Side-chain swaps in a minibinder against a DUF1579 protein

The target is a DUF1579 domain-containing protein from Gammaproteobacteria.

Target sequence: MTTGMARLRFMRGEWDVEAHVMGEEGEWTAIPLPKETTILPMLGGACHREEMPVSVDGTTTRLFFSWSYDKYRKVYRMISCDDAEGLMGVLEGNFEDGTETVVISNVNTGTAVLDAMGQPMFFSRLASTKTSADSFTDIVSESCDGGQSWYPVFRAIHTRKLD

Starting binder sequence: RKKLMLTMMEKMVDLDPDQLKYAVRHNAIILNVFFKSQAKKADPETRKILIGLLENLKKVIKDDSTDEDAEKFIELMRQYLKAQQ

Backbone model:
């Protein structure tokens, strides 16, 4: 049974991306960015790094992601940062048993945007699914009830660049 | 789906300007798509509010956004939420 960062090797490489947001009637609606990404191993494969632009109506924000596996706690972690306010999300979790899907969220870390009372306003969850040797799909979901229910909001379909 | 977005906005209208900027930036893409989708279906009065939200979304997500930008966005969200009651 492959574990740790070796099990995330499928993410490594250069990718064409089809990004979507969830529409009002439950349909995925294409958005113009991201169109591509590159995920590289760092520190001898101990972590991954990814940096990509995201645009909303001509304003671009740059995002940074880094995956790692905590061998002591036996949990995957991903940090996310942007180039604006320094909000760092920390998501953690594991593969769903019997699947090719790793599921991470910030429910246990509490690194969410806060409400007026200083409590997490909503939580975020990422499910990354290996769909082939040359493809994987990310689905981001949000929860307004403490992680009891999750609503998909974003999807990124990755297809490995040829060459 | 619409319920999720309305719930998010209900929480956002109580934020101070700095908190609002963080929340909007975190959700900018889904907010943009939601407002555009709603504007296509809305009556003229509600559409006017949604167009204002789209214009002010662009201002709030910039590095140099002001507290006034955030406060205007909050006021427009309150107007939209009231129109949905």
């Amino acid at each position: 049974m492959t574990t740790g960062m070796a099990r995330l090797r499928f993410m490594r490489g250069e990718w064409d991306v089809e990004a979507h947001v969830m529409g009002e009637e439950g349909e995925w609606t294409a958005i113009p960015l991201p169109k591509e990404t590159t995920i590289l191993p760092m520190l001898g494969g101990a972590c991954h790094r990814e940096e990509m632009p995201v645009s909303v109506d001509g304003t671009t924000t740059r995002l940074f992601f880094s995956w790692s596996y905590d061998k002591y706690r036996k949990v995957y972690r991903m940090i996310s940062c942007d180039d604006a306010e320094g909000l760092m999300g920390v998501l953690e979790g594991n593969f769903e048993d019997g699947t090719e899907t790793v599921v991470i969220s910030n429910v246990n870390t509490g690194t969410a945007v806060l409400d007026a009372m200083g409590q997490p306003m909503f939580f975020s969850r990422l499910a990354s699914t290996k769909t082939s040797a040359d493809s994987f799909t990310d689905i981001v979901s949000e929860s307004c009830d403490g992680g009891q229910s999750w609503y998909p909001v974003f999807r990124a379909i990755h297809t490995r660049k040829l060459d | 789906r619409k319920k999720l977005m309305l719930t998010m906005m209900e929480k956002m209208v109580d934020l101070d300007p700095d908190q609002l900027k963080y929340a909007v930036r975190h959700n900018a893409i889904i907010l943009n798509v939601f407002f555009k989708s709603q504007a296509k279906k809305a009556d003229p009065e509600t559409r006017k509010i949604l167009i204002g939200l789209l214009e002010n979304l662009k201002k709030v997500i910039k590095d140099d956004s002001t507290d006034e930008d955030a406060e205007k966005f909050i006021e427009l969200m309150r107007q939209y939420l009231k129109a949905q009651q």

Every structure here is predicted, and every binding outcome is computed from those structures rather than measured.

Round 1 is D63K, which is predicted to bind better than the starting design. In a binder loop, Asp63 only grazes the target's Ala84, whereas Lys63 rests against it. The binder's Arg25 also gains contact with target Thr61 and salt bridges to Asp82 and Asp83, while binder Ser37 loses a hydrogen bond to target Glu24. Removing a negative charge near an acidic patch plausibly helps. D63K is carried forward.

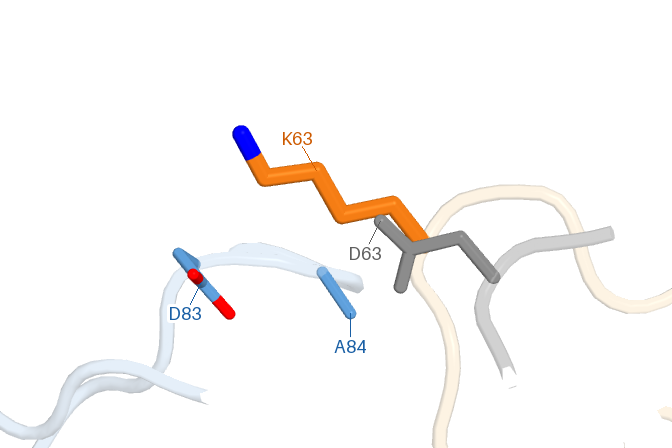
D63K beside target Asp83 and Ala84, with the old side chain in gray, the new one in orange and target residues in blue. Dashes in these pictures mark polar contacts in a single prediction; some don't hold up in repeat predictions, and the text doesn't count them.

Round 2 is K21R. Judged against the best design so far, it confers no real change in predicted binding. Lysine and arginine at this helix 2 position both merely skim the target's Glu85, so charge and contact are preserved. Lys21 stays.

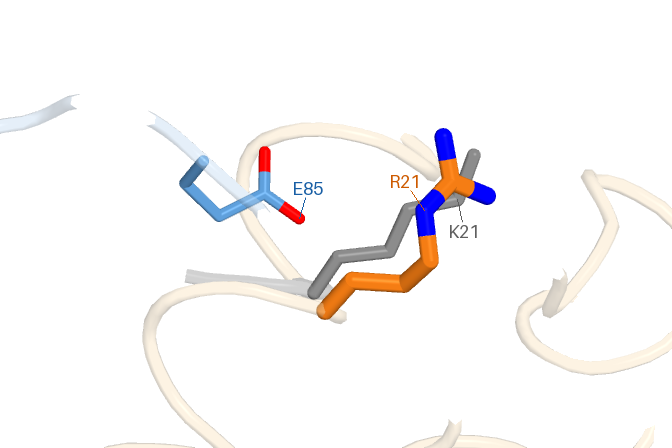
K21R with target Glu85.

Round 3 is R25Y, and the predicted outcome is a loss of affinity. Arg25, on binder helix 2, lies against target Thr61, Asp82 and Ala84 and forms salt bridges with Asp82 and Asp83. Tyrosine keeps the packing, reaches target Leu63 and hydrogen-bonds to Thr61, but cannot pair with the acids. Its new contacts apparently do not repay the lost charge, and Arg25 stays.

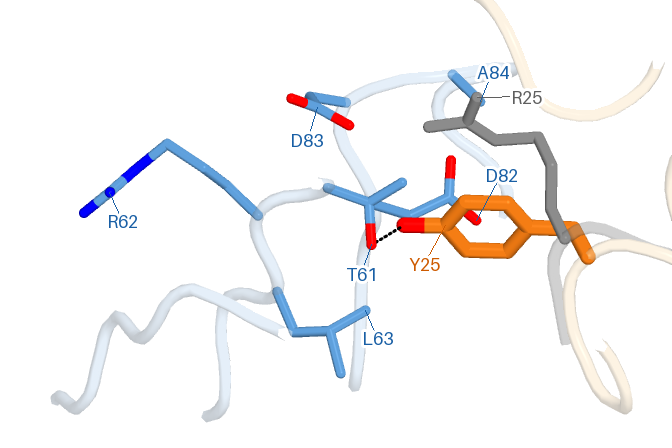
R25Y among target Thr61, Leu63, Asp82, Asp83 and Ala84.

Round 4 is K63P. Versus the best design so far, it is expected to bind about equally well. Proline meets the target's Ala84 as lysine does. Since it is uncharged, the benefit in round 1 probably owes more to removing aspartate than to adding a positive charge. The binder keeps Lys63.

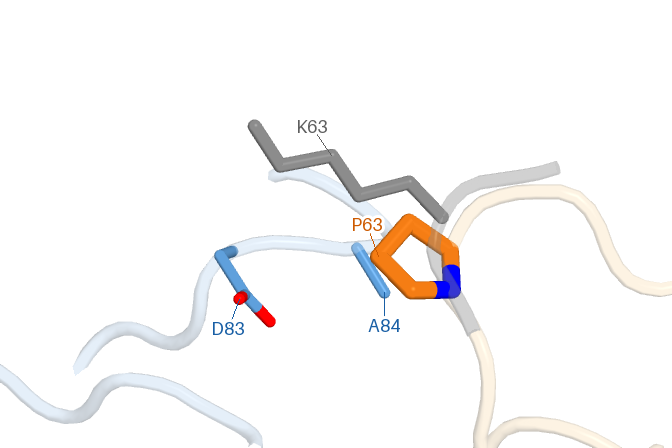
K63P near target Asp83 and Ala84.

Round 5 is A23I/I61Q. Judged against the best design so far, the pair diminishes predicted binding. On binder helix 2, Ile23 presses on target Val113, which alanine only brushes. On helix 3, Gln61 still meets target Val56 and Thr59, but replaces a hydrocarbon with a polar amide. Binder Arg25 trades target Thr61, Asp82 and Asp83 for a salt bridge to Glu85, while binder His26 hydrogen-bonds to target Asp82 and binder Lys63 pairs with target Asp83. Either swap could be responsible, and neither is kept.

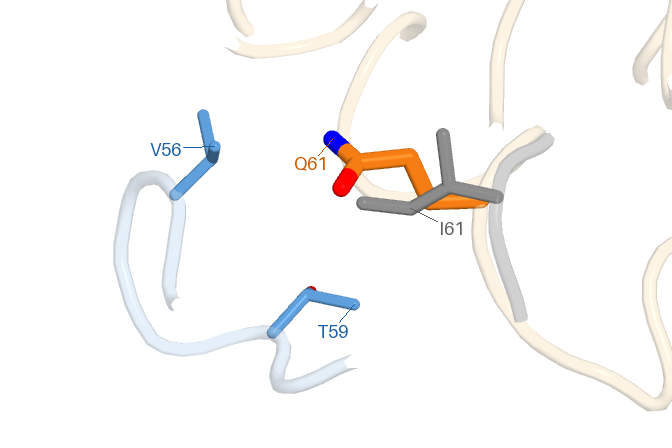
I61Q with target Val56 and Thr59.

Round 6 is I29V, for which the prediction is essentially unchanged affinity. Ile29 on binder helix 2 touches the target's Ile31 and Val54, and the shorter valine reaches only Ile31. This hydrophobic patch seems to tolerate a small trim. The binder retains Ile29.

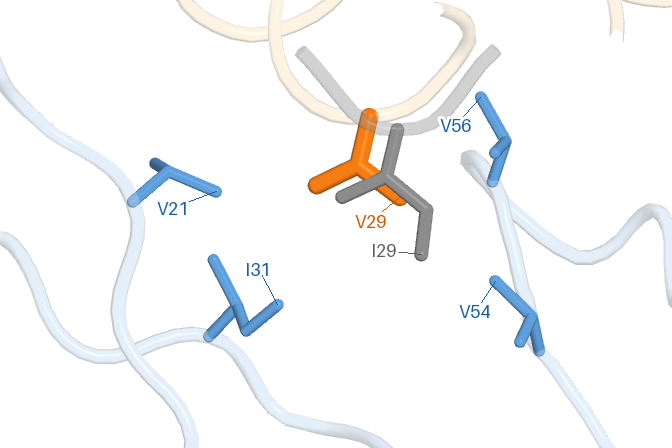
I29V among target Val21, Ile31, Val54 and Val56.

Round 7 is Q38H/K63H. Versus the best design so far, it is modelled to bind about as well. His38 on binder helix 2 preserves glutamine's hydrogen bond to target Glu24 and adds packing there, while His63 in the loop keeps contact with target Ala84. Binder Arg25 loses its contact with target Thr61 and its bridges to Asp82 and Asp83, so those particular pairings may not be essential. Neither swap is adopted.

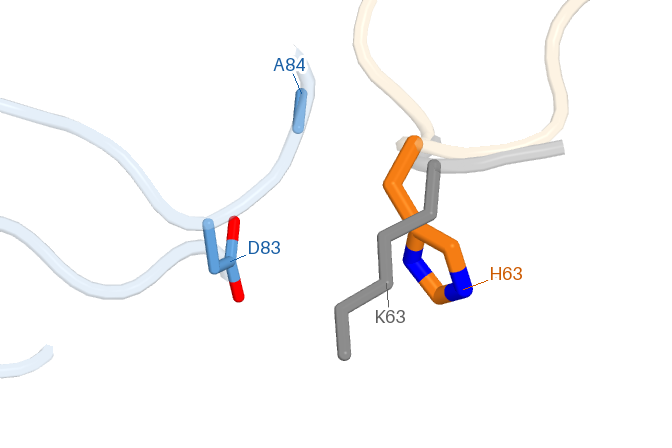
K63H near target Asp83 and Ala84.

Round 8 is K36Y. Judged against the best design so far, it leaves computed binding about the same. Lys36 on binder helix 2 forms a salt bridge with target Asp57, whereas tyrosine finds no lasting partner. However, binder Lys58 now pairs with that aspartate and binder Asn27 meets target Phe122, which may compensate. Lys36 stays.

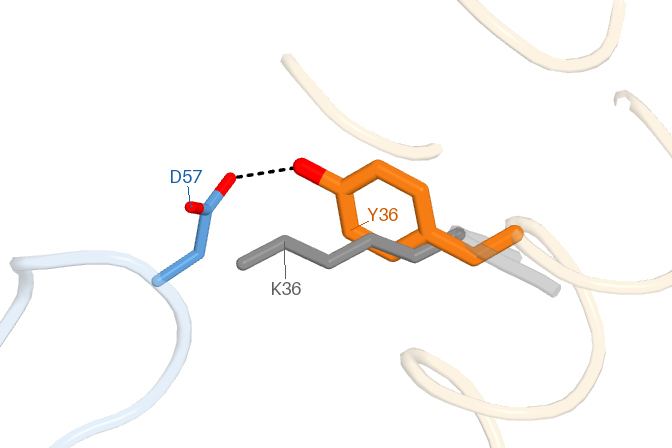
K36Y with target Asp57.

Round 9 is K63Y, and the predicted outcome is no appreciable change in affinity. Tyrosine, too, leans on the target's Ala84. Very different side chains thus serve in this binder loop, which fits the idea that shedding the acid is what matters. Lys63 remains.

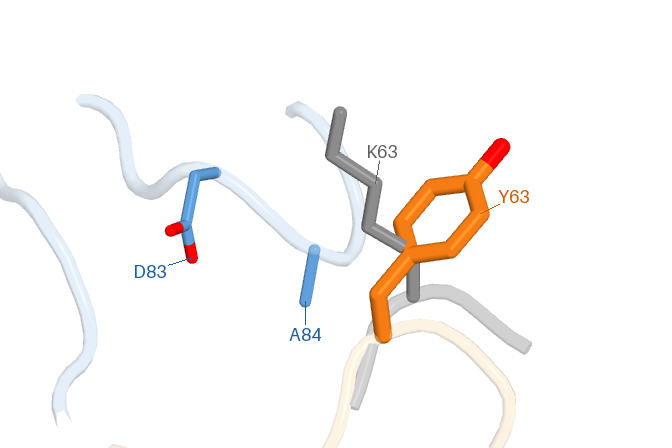
K63Y near target Asp83 and Ala84.

Round 10 is R1M/V33F. Versus the best design so far, it is predicted to bind better. At the binder's N-terminus, Arg1 touches target Met22 and Glu24 and hydrogen-bonds to the Met22 backbone. Methionine gives up that bond and sits against target Met22 and Val153. On binder helix 2, Phe33 keeps valine's contact with target Val21 and extends to Thr29. Both swaps bring nonpolar surface to the target's strands, a likely source of the gain, though their shares cannot be separated. Both are carried forward.

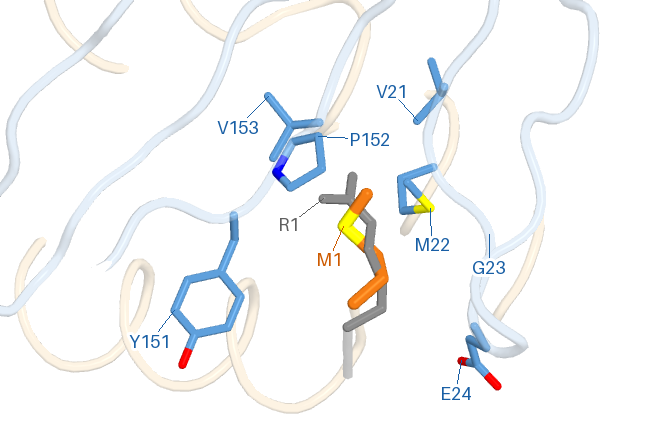
R1M among target Met22, Gly23, Glu24, Pro152 and Val153.

Round 11 is Y22V. Judged against the best design so far, it confers improved binding in the prediction. Tyr22 on binder helix 2 lies against target Leu87 and Val113, while valine makes only glancing contact with Gly86 and Leu87. Meanwhile binder His26 settles onto target Leu87, and binder Lys11 gains a hydrogen bond to the backbone of target Met121. Removing the bulky ring may let other residues seat better. Y22V is kept.

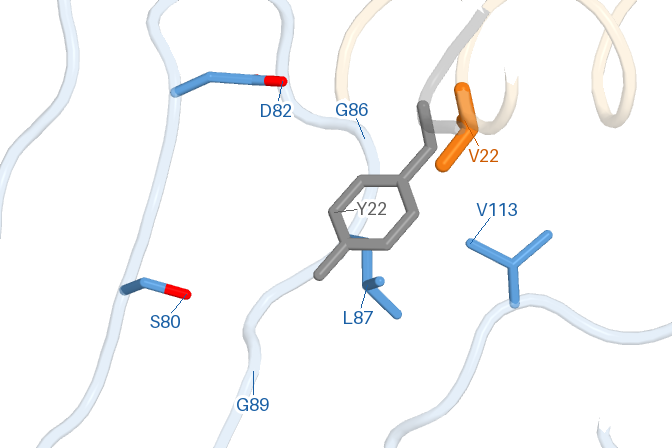
Y22V with target Gly86, Leu87 and Val113.

Round 12 is K41R, with a computed outcome of about the same affinity. Either side chain at this binder helix 2 position makes a salt bridge to the target's Glu24, so the two cations appear interchangeable. Lys41 stays.

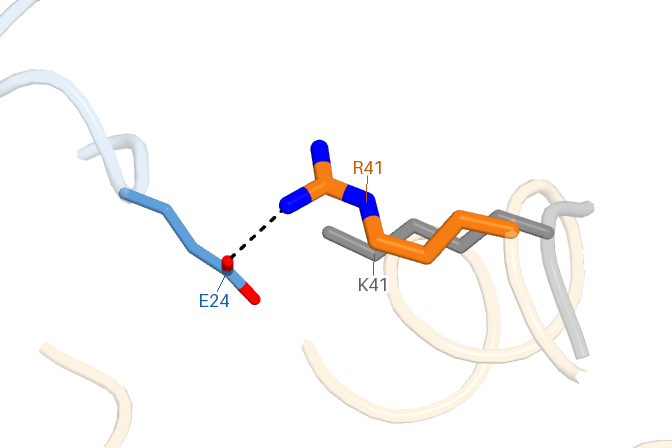
K41R with target Glu24.

Round 13 is I61N. Versus the best design so far, it is expected to bind worse. Ile61 on binder helix 3 spans the target's Val56, Thr59 and Thr61, but asparagine reaches only Thr59. Binder Lys58 and Lys62 also let go of that threonine, and binder His26 leaves target Leu87. New contacts from binder Arg25 to target Glu85, including a salt bridge, and from binder Ala28 to target Val56 do not offset this. The strand surface seems to prefer a hydrophobic partner, consistent with round 5. Ile61 stays.

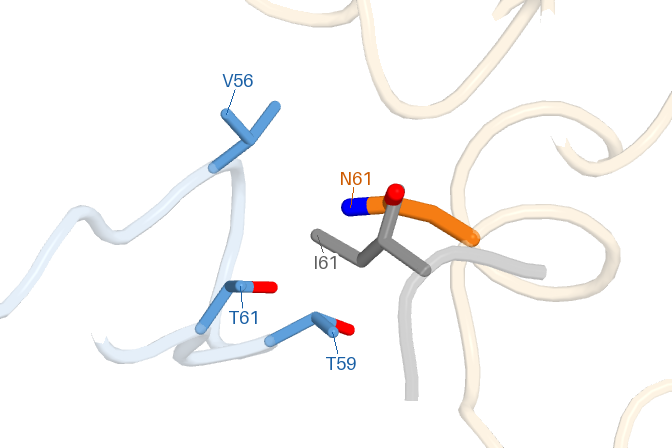
I61N with target Val56, Thr59 and Thr61.

Round 14 is M8N. Judged against the best design so far, it makes little difference to predicted binding. Met8 on binder helix 1 rests on target Phe122, whereas asparagine hydrogen-bonds to target Glu142. A polar interaction seems to stand in for a nonpolar one. The swap is not adopted.

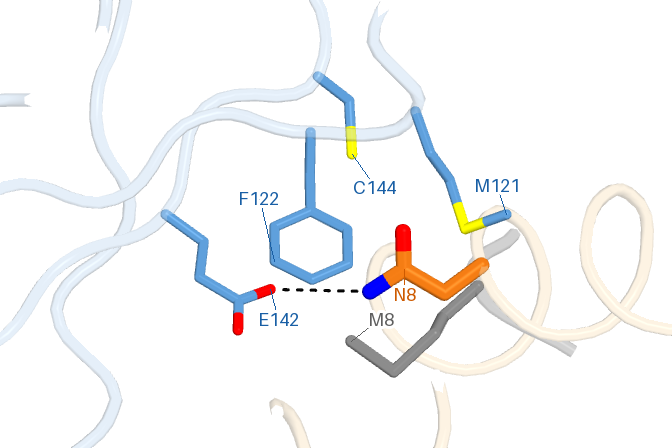
M8N among target Met121, Phe122, Glu142 and Cys144.

Round 15 is K3E, and the predicted affinity is about unchanged. Neither side chain at this binder helix 1 position holds a contact with the target, which probably explains why even a charge reversal is tolerated. Lys3 stays.

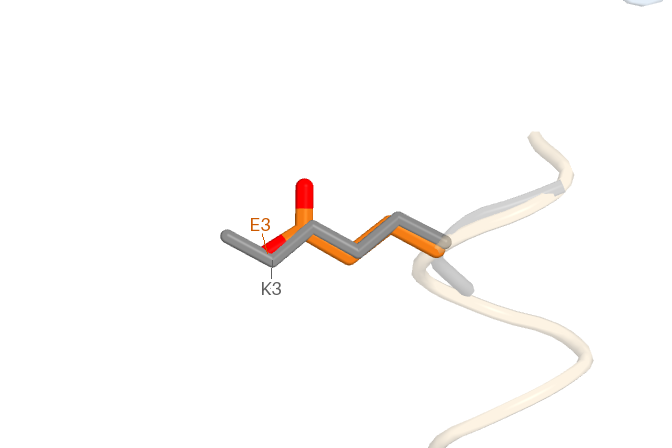
K3E, with no target residue near enough to be drawn.

Round 16 is A23Y/R25E. Versus the best design so far, it is predicted to bind far worse. On binder helix 2, Ala23 only skims target Val113, while tyrosine presses on Val113 and Phe122. Binder Arg25 contacts target Ala84, but glutamate instead lies against Asp82, putting two negative charges together. Binder Lys11 also loses its hydrogen bond to the target's Met121 backbone. Repulsion is a likely cause and crowding may contribute, but the pair isolates neither. Both swaps are dropped.

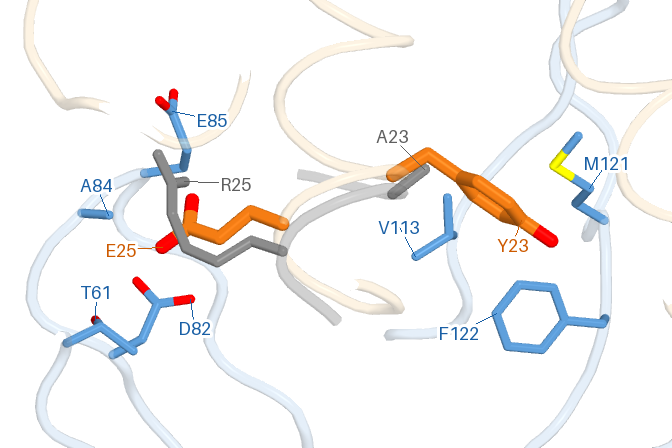
A23Y/R25E among target Asp82, Ala84, Glu85, Val113, Met121 and Phe122.

Round 17 is M8L. Judged against the best design so far, it improves modelled binding. On binder helix 1, leucine rests on target Phe122 just as methionine does, so the contacts do not explain the gain. Leucine is less flexible and may cost less to hold in place, but that is conjecture. M8L is kept.

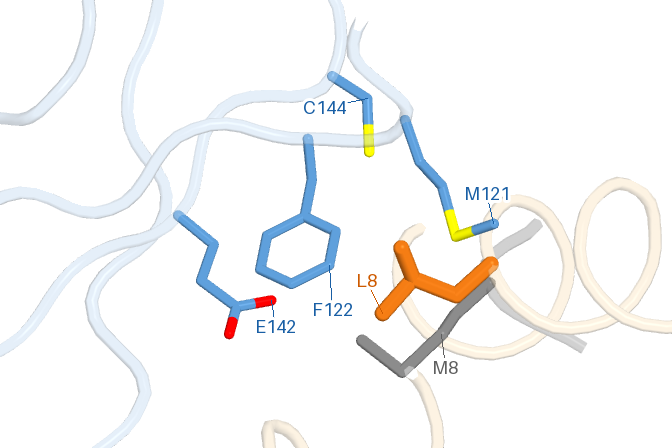
M8L among target Met121, Phe122, Glu142 and Cys144.

The best design overall carries R1M/M8L/Y22V/V33F/D63K. It is predicted to bind far better than the start, and its interface is modelled with confidence.

Final binder sequence: MKKLMLTLMEKMVDLDPDQLKVAVRHNAIILNFFFKSQAKKADPETRKILIGLLENLKKVIKKDSTDEDAEKFIELMRQYLKAQQ

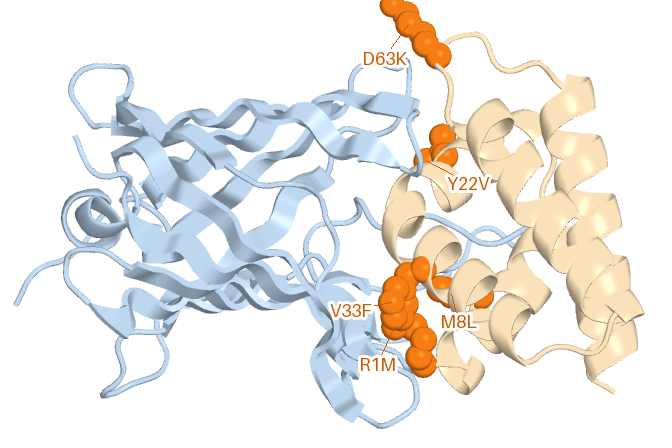
The whole final complex, with the target in pale blue, the binder in pale orange and side chains that differ from the start as orange spheres.

For this target, the predictions favor a largely hydrophobic interface. Near the binder's N-terminus, Met1, Leu4 and Thr7 meet target Met22, Tyr151 and Cys144, respectively. Binder Leu8 covers target Phe122, outranking methionine and asparagine, while binder Lys11, Met12 and Leu15 gather around target Met121. The binder's Ile29, Ile30, Phe33 and Ile61 supply nonpolar side chains to the strands bearing target Val21, Val54, Val56 and Val153, with Phe33 and Met1 supported only as a pair. At binder position 22, a compact valine is preferred to tyrosine, and it shares target Leu87 with binder His26.

Near the target's acidic Asp82, Asp83 and Glu85, the predictions favor arginine at binder position 25 and a neutral or positive residue at 63. Binder Lys36 and Gln38 partner target Asp57 and Glu24, but tolerate the replacements tried. The predictions argue against placing acids beside the acidic patch, replacing binder Ile61 with a polar amide, and possibly enlarging binder Ala23, although that position changes only alongside other swaps.